# Redesigning a minibinder for a HicB family antitoxin

The target was a bacterial HicB family antitoxin from a type II toxin-antitoxin system.

Target sequence: MRLVYRVEFETDPKTGQVTAKLPSLNHTADFGDTAEEAVANLRELAAGFVEVLLNEGKAVPPSDATGGGGVFLALEIKEGKRRRRAMSNRRARK

Starting binder: MLSPKQQAKILRLMVLSAFKKGRIKDIVEILREKYYRAIEEIRKEGELSPEEFIELIIKVFGDNAEELLKAVDKEKIKKIIKQ

In silico complex, binder last:
């Protein structure tokens, strides 16, 4: 599945550390020395969080609308790619 | 010695591994909050020995530290340390 979320950036004026945040994905955030690094780290953390939501059967917040400009993060999330032992009566096959 | 970047890389790996091992969502949210606090501490402390880094993890994550340390792939940690 493909998800797209708007990114908000903040830079610490003392250190230059960049924080990247996804307000629409429960304010998931990560950091780096540059915006590019912060976004790369954020992508990894956000993908992991969404995978947990999917594995637990929880709602994933819908993608943000993209028509207004700004910076967006796209996530490519694997669905049902992992194989498990064949279900008996409890777990859905993945 | 571990640089702050190496510490952050290892910490992120630990948190992502714990997410995949998947306890109840309350645990996942707690680990996320403590992850943000740990990153702040790493940037303040600078270089740490592996032992000092483990102490930082214990300090910040408290009772969750054992589960976090068990969740991680040791081979991936070794690769990060070799950098």
């Amino acid at each position: 599945m493909r998800l797209v979320y708007r990114v908000e950036f903040e830079t610490d004026p003392k250190t230059g550390q960049v924080t990247a945040k996804l307000p629409s994905l429960n304010h998931t955030a990560d950091f780096g020395d540059t915006a590019e690094e912060a976004v790369a780290n954020l992508r990894e953390l956000a993908a992991g969080f969404v995978e947990v939501l999917l594995n637990e059967g929880k709602a994933v917040p819908p993608s943000d609308a993209t028509g207004g400009g700004g910076v967006f993060l796209a996530l490519e999330i694997k669905e049902g790619k992992r194989r498990r032992r064949a279900m008996s009566n409890r777990r859905a096959r993945k | 010695m571990l640089s702050p970047k190496q510490q952050a890389k290892i910490l992120r790996l630990m948190v992502l591994s714990a997410f995949k091992k998947g306890r109840i969502k309350d645990i996942v949210e707690i680990l996320r909050e403590k992850y943000y606090r740990a990153i702040e501490e790493i940037r303040k402390e600078g270089e740490l020995s592996p032992e000092e880094f483990i102490e930082l993890i214990i300090k910040v994550f408290g009772d969750n530290a054992e589960e976090l340390l068990k969740a991680v792939d040791k081979e991936k940690i070794k690769k990060i340390i070799k950098q």

The structures and binding outcomes here are all computed predictions, with no experimental measurements behind them.

## Step 1: Tyr35→Phe

Once Tyr35→Phe was made in the starting binder, our first template, the predicted interaction was undermined. Tyr35, on helix 2, had hydrogen-bonded to the target's Asp30 and rested against Asp30 and Leu45. Phenylalanine lacks the hydroxyl for that bond, which may have mattered in this template, though the variant could not be placed reliably.

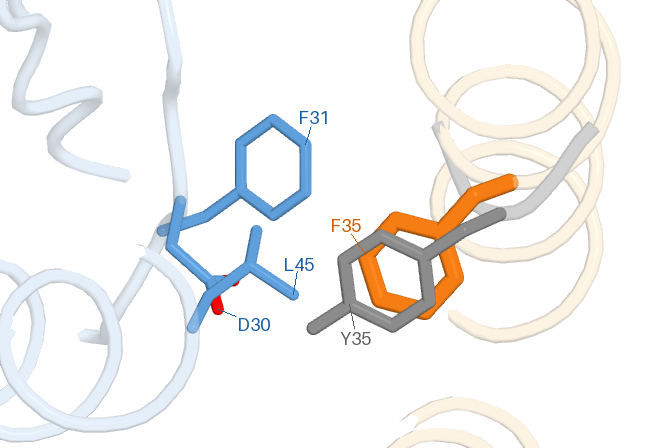
Tyr35→Phe overlaid on the template's pose, with the old side chain gray, the new one orange, and target Asp30, Phe31 and Leu45 blue. In every panel, a dashed line is a polar contact in that particular model; the text counts only contacts that most of the models share.

## Step 2: Arg12→Glu, Arg23→Asn, Ile24→Leu

For these changes, the prediction was much weaker binding than the template's. Arg12, on helix 1, had formed a salt bridge with target Asp30 and a hydrogen bond with Asn41, while the two loop residues only grazed target Glu56. Glutamate could repel Asp30, but no dependable pose emerged, and the changes were not tested separately.

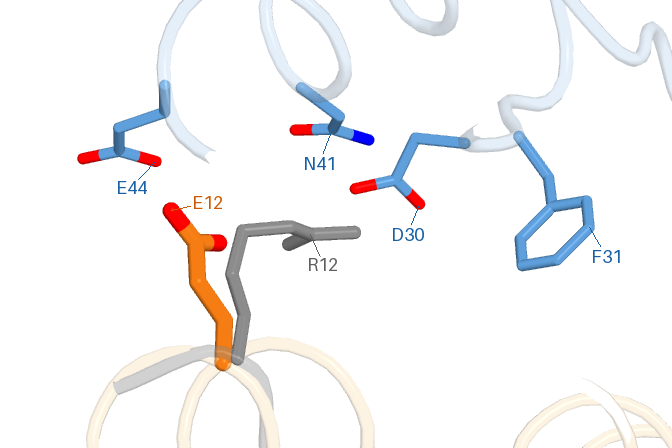
Arg12→Glu overlaid on the template's pose, near target Asp30, Asn41 and Glu44.

## Step 3: Arg12→Ile, Leu16→Ile, Phe19→Leu

Basically, these helix 1 changes pushed predicted binding far downward. Leu16 had lain against target Glu44 and Leu45, and Phe19 against target Leu45, Phe49 and Val52. The variant's placement was uncertain, but losing Arg12's charge while reshaping two hydrophobic side chains plausibly disturbed both polar pairing and fit.

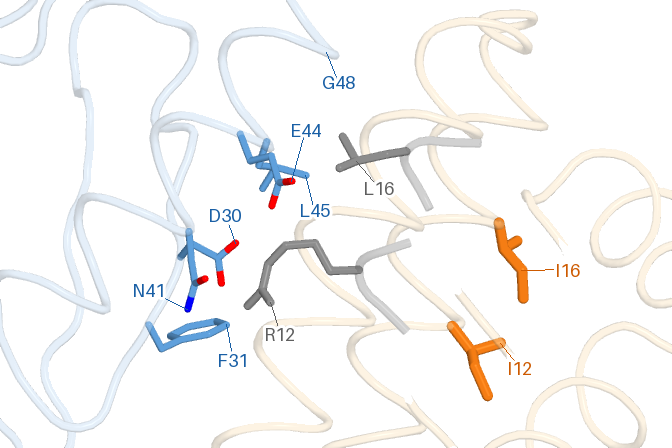
Arg12→Ile and Leu16→Ile overlaid on the template's pose, near target Asp30, Asn41, Glu44 and Leu45.

## Step 4: Phe19→Ile

With Phe19→Ile in place, the modelled interaction was weakened. Isoleucine kept target Val52 and touched Gly48, but no longer met Leu45 or Phe49. The shorter, branched side chain apparently could not span this hydrophobic patch as the ring had.

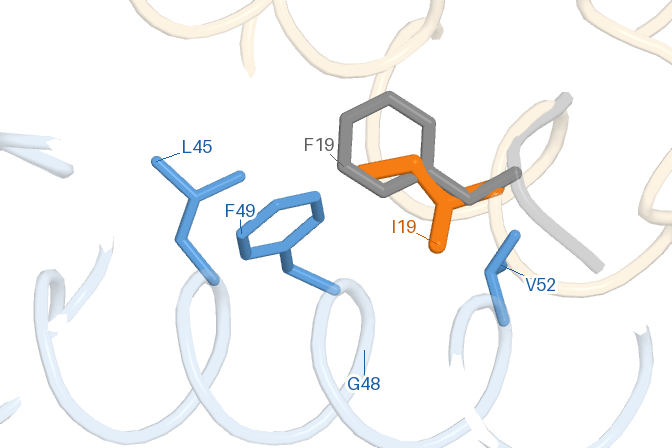
Phe19→Ile beside target Leu45, Gly48, Phe49 and Val52.

## Step 5: Arg12→Tyr

The computed call on Arg12→Tyr was binding far below the template's. No trustworthy pose was found, but this change isolated position 12. Tyrosine is large and can hydrogen-bond, yet it is neutral, suggesting that arginine's salt bridge to target Asp30 was important.

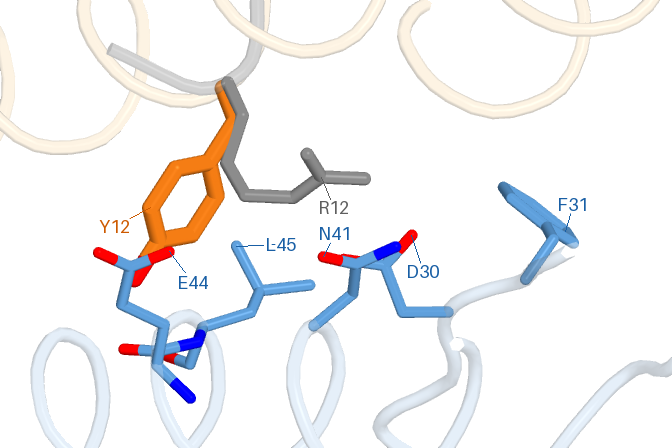
Arg12→Tyr overlaid on the template's pose, near target Asp30, Asn41 and Glu44.

## Step 6: Val28→Ala

Val28→Ala pushed predicted binding sharply upward, and the variant became the template. Alanine, on helix 2, kept valine's contact with target Phe49 and added a backbone hydrogen bond to Asn26.

The smaller side chain may have let the binder settle differently, because the pose shifted. Binder Ala8 met target Phe31, and Arg12 gained a salt bridge to target Glu44 and contact with Leu45. In exchange, Leu16 left target Glu44, and Tyr36 lost its contact with target Phe31 and its hydrogen bond to the Ala29 backbone.

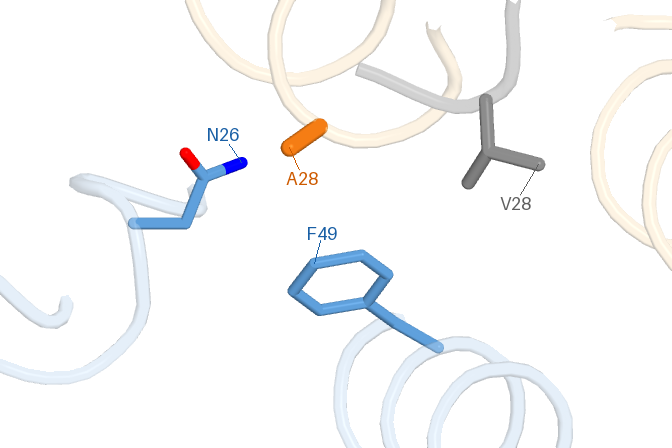
Val28→Ala near target Asn26 and Phe49, with the old binder overlaid on the new pose.

## Step 7: Pro4→Asp, Arg12→Gln, Ala28→Val, Arg43→His

Once these changes were made, the predicted interaction was severely undermined. Pro4 had no lasting contact, but Arg12 had paired with target Asp30 and Glu44, and Arg43, on helix 2, with the target's Asp12. Removing both arginines and undoing step 6 could each have hurt, and there was no reliable pose to inspect.

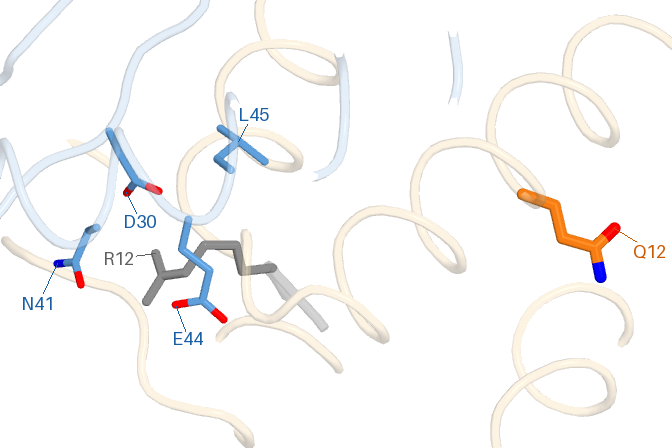
Arg12→Gln overlaid on the template's pose, near target Asp30, Asn41 and Glu44.

## Step 8: Ala8→Ser, Leu16→Glu, Tyr35→Glu

Here the prediction was greatly weakened binding relative to the template. Ala8 had touched target Phe31, Leu16 had covered target Leu45 and Gly48, and Tyr35 had hydrogen-bonded to target Asp30. The pose was unresolved, but glutamates probably suited neither the hydrophobic surface nor its acidic neighbours.

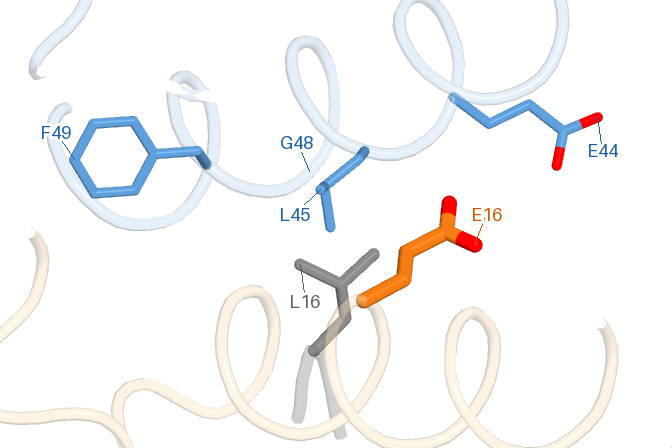
Leu16→Glu beside target Glu44, Leu45, Gly48 and Phe49.

## Step 9: Arg32→Ile

Basically, Arg32→Ile moved predicted binding upward, giving a new template. Arginine, on helix 2, had hydrogen-bonded to target Asn26 and leaned on His27. Isoleucine instead nestled against Thr28, Leu45 and Phe49, a largely nonpolar patch that likely suited it. The pose shifted again: among other adjustments, binder Lys5 came against target Asp33, while binder Ile27 left target Phe49 and Val52.

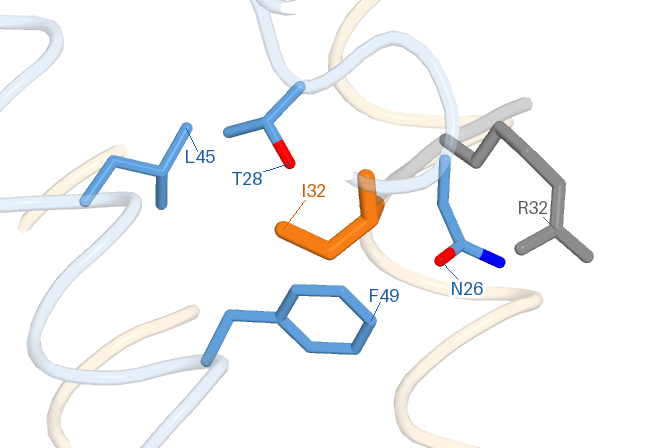
Arg32→Ile near target Asn26, Thr28, Leu45 and Phe49, with the old binder overlaid on the new pose.

## Step 10: Ile42→Phe

After Ile42→Phe, the modelled interaction was much weaker. Isoleucine, on helix 2, had only brushed target Phe31, and phenylalanine found no stable partner. Binder Tyr36 lost target Lys21 and Ile39 lost target Ala29, although Ala28 gained target Val52. The ring may have disturbed its neighbours, but its own contacts do not explain so large a drop.

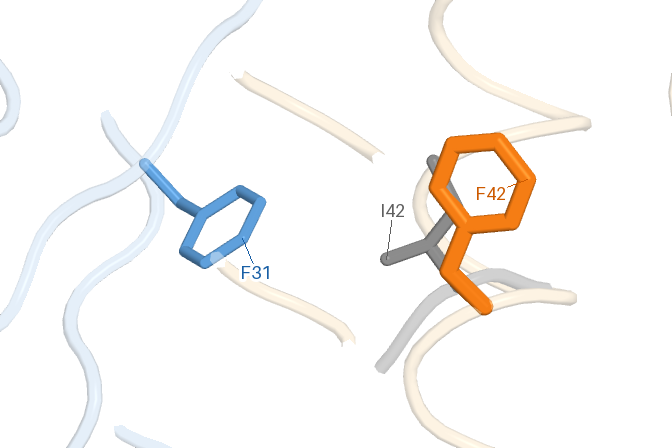
Ile42→Phe with target Phe31.

## Step 11: Asp26→Gly

For Asp26→Gly, predicted binding was about unchanged, and the template stayed as it was. This loop position kept its backbone hydrogen bond to target Glu56. Removing the carboxylate sacrificed a salt bridge to target Lys58 but also took a negative charge away from Glu56, so the effects may have cancelled.

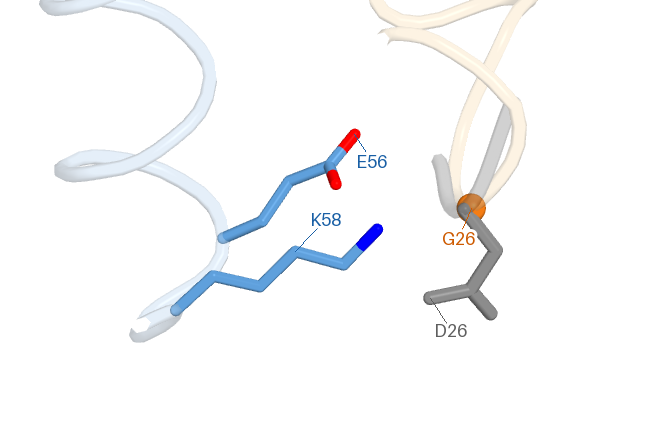
Asp26→Gly beside target Glu56 and Lys58.

## Step 12: Ile39→Thr

Ile39→Thr drove predicted binding steeply downward. Isoleucine, on helix 2, had covered Ala29, Asp30 and Phe31 on a target strand, whereas the smaller, more polar threonine reached only Phe31. Binder Arg43 gained a hydrogen bond to target Gln17, but Lys5 lost target Asp33 packing and its Glu37 salt bridge, and Ala8 left target Phe31. In this template, the change seemed to loosen helix 1 as well.

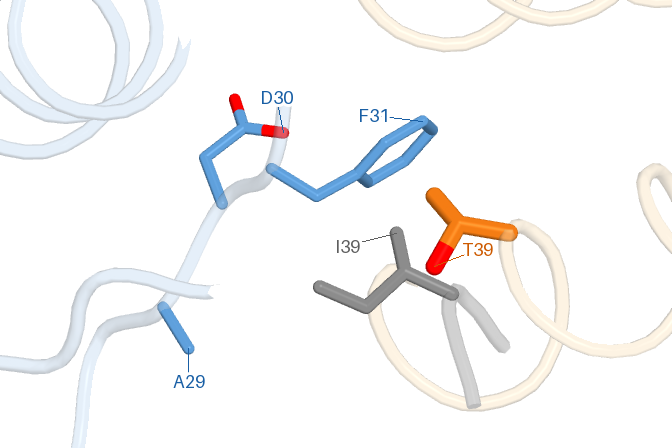
Ile39→Thr beside target Ala29, Asp30 and Phe31.

## Step 13: Arg43→Lys

Once Arg43→Lys was made, the predicted interaction was badly undermined. Lysine kept the hydrogen bond to target Thr19 but lost the salt bridge to Asp12 and the contact with Phe31. Positive charge alone was apparently insufficient here, perhaps because arginine reaches farther and its flat tip can lie against a ring.

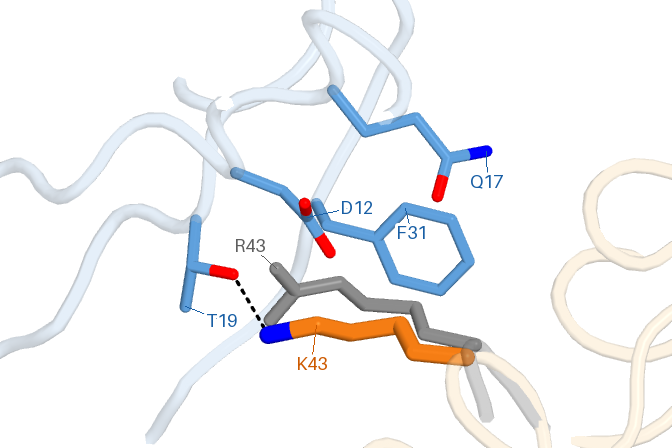
Arg43→Lys among target Asp12, Gln17, Thr19 and Phe31.

## Step 14: Ala8→Phe

The computed call on Ala8→Phe was much weaker binding than the template's. Both side chains touched target Phe31, so the ring won no new partner. Binder Ile24 and Ala28 gained target Val52, but Lys5 lost its packing against target Asp33 and its salt bridge to Glu37. Extra bulk may have propped this end of helix 1 away.

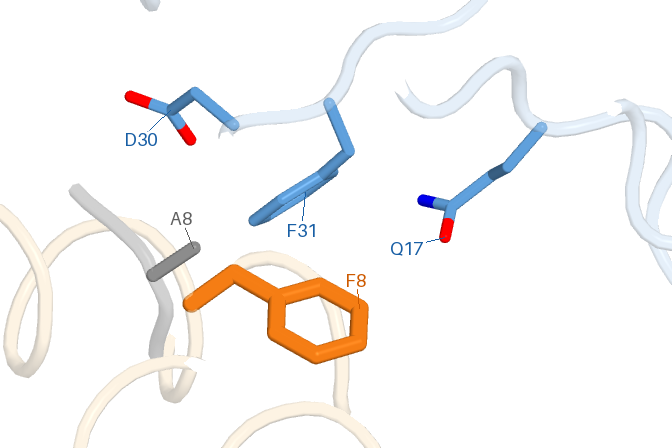
Ala8→Phe near target Gln17, Asp30 and Phe31.

## Step 15: Arg43→Asp

Basically, Arg43→Asp sent predicted binding far downward. Arginine's contacts with target Asp12, Thr19 and Phe31 gave way to a glancing touch on Gln17. Aspartate was probably too short to replace them, and it carries the same charge as Asp12.

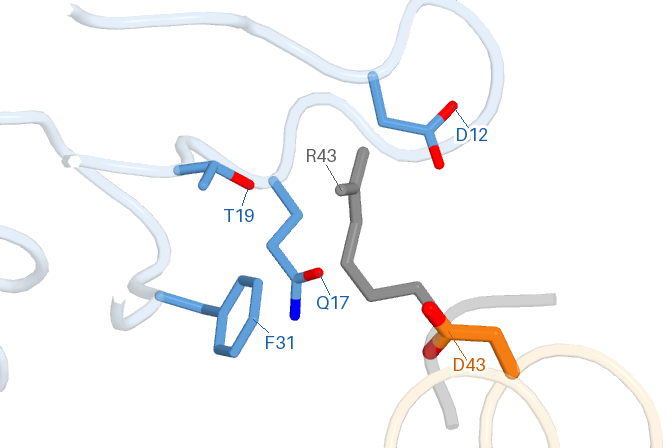
Arg43→Asp with target Asp12, Gln17, Thr19 and Phe31.

## Step 16: Asp26→Gly, Glu29→Pro, Tyr36→Val

Once these changes were made, the predicted interaction was strengthened, and all three entered the template. Asp26 and Glu29 had each paired with target Lys58 while sitting near the like-charged Glu56. Gly26 kept the backbone bond to target Glu56, Pro29 kept contact with target Phe49, and Val36 exchanged target Lys21 for Thr28 while retaining Ala29.

Reduced repulsion may have helped, and proline often fits near the start of a helix. Since Asp26→Gly alone had been neutral, the gain presumably needed at least one of its companions.

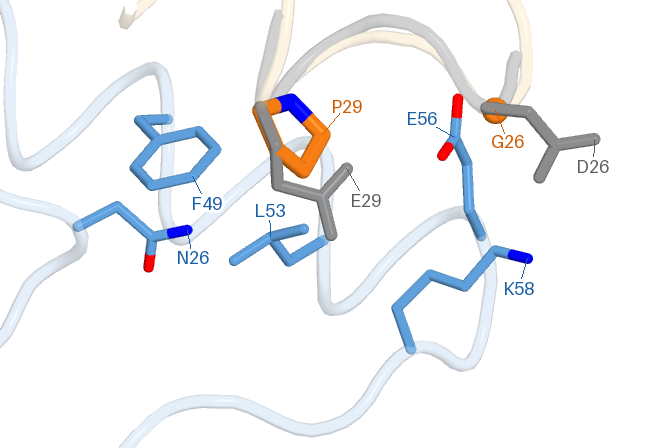
Glu29→Pro and Asp26→Gly near target Phe49, Leu53, Glu56 and Lys58.

## Step 17: Ile39→Ala

For Ile39→Ala, the prediction was a large loss relative to the template. Like threonine earlier, alanine kept target Phe31 but gave up Ala29 and Asp30. Binder Lys5 again lost its salt bridge to target Glu37, and Val36 left target Thr28. Shrinking position 39 on its own seemed to leave the strand poorly covered.

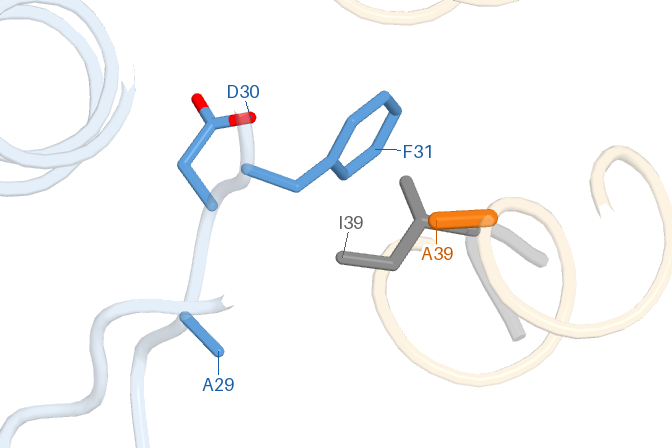
Ile39→Ala beside target Ala29, Asp30 and Phe31.

## Step 18: Ala8→Gly, Leu31→Ile, Tyr35→Phe, Ile39→Thr

Together, these changes pushed predicted binding upward and were carried into the template. Gly8 only skimmed target Phe31, and Ile31, like the leucine before it, made no lasting contact. Phe35 stayed against target Asp30 and Leu45 without the hydrogen bond, while Thr39 held only target Phe31. Binder Arg43 gained target Gln17 but lost its salt bridge to Asp12.

These contacts do not explain the gain, and both Tyr35→Phe and Ile39→Thr had hurt when made alone in earlier templates. Smaller residues at positions 8 and 39 might have fitted better together, but no variant isolated that pair.

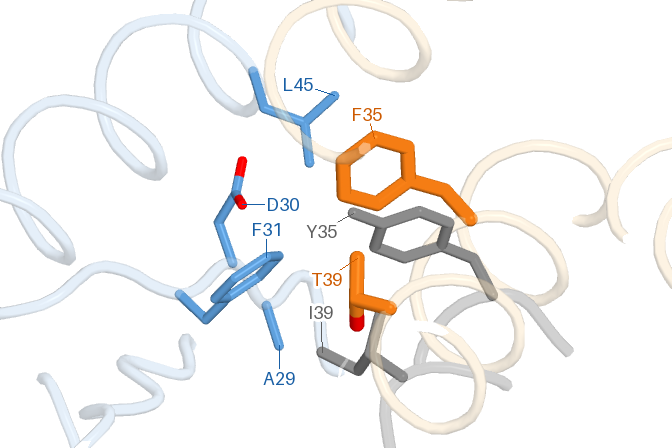
Tyr35→Phe and Ile39→Thr beside target Ala29, Asp30, Phe31 and Leu45.

## Step 19: Gly22→Ser, Lys25→Glu, Phe35→Leu, Arg43→Pro

With these changes made, the modelled interaction was greatly weakened. The loop positions, 22 and 25, had little or no target contact before or after. Leu35 kept target Leu45 but lost Asp30, and Pro43 replaced arginine's packing against target Gln17 and Phe31 with faint touches on Asp12, Thr15 and Gln17. The helix 2 changes are the likelier causes, especially as proline can disrupt a helix.

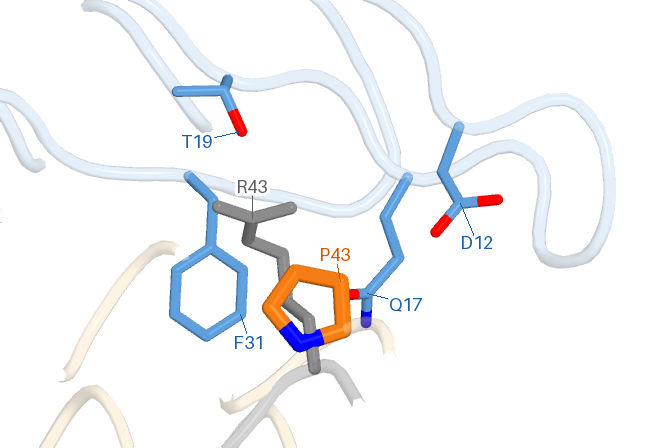
Arg43→Pro with target Asp12, Gln17, Thr19 and Phe31.

## The resulting design

The best design came from step 18 and was predicted to bind far better than the start, with a confidently modelled interface. It carried Ala8→Gly, Asp26→Gly, Val28→Ala, Glu29→Pro, Leu31→Ile, Arg32→Ile, Tyr35→Phe, Tyr36→Val and Ile39→Thr.

Final binder: MLSPKQQGKILRLMVLSAFKKGRIKGIAPIIIEKFVRATEEIRKEGELSPEEFIELIIKVFGDNAEELLKAVDKEKIKKIIKQ

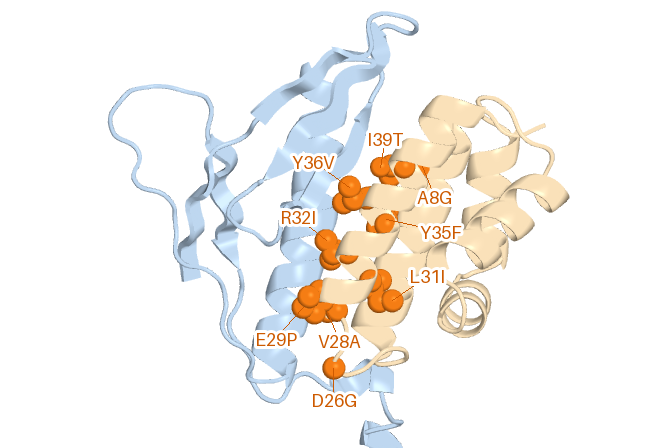
The final complex, with the target pale blue, the binder pale orange, and side chains that differ from the start as orange spheres.

## What this target wants from a binder

The predictions favor hydrophobic cover for the target helix bearing Leu45, Phe49 and Val52. On the binder, that meant leucine at 16, an aromatic ring at 19, a small alanine at 28 and isoleucine at 32. Near target Glu56, uncharged Gly26 and Pro29 were favored in combination with Val36, which lay against the target strand.

They also favor arginine at binder position 12, paired with target Asp30, and at 43, against target Gln17 and Phe31. Every variant that replaced either was predicted to bind far worse, even with lysine at 43. Position 35 did best with an aromatic ring across target Asp30 and Leu45.

The predictions argue against bulky rings at binder positions 8 and 42, an acid at 43, and probably acids at 12, 16 and 35. Position 39 preferred isoleucine when changed alone, yet accepted threonine within a larger set of changes, so its size is best judged together with the residues around it.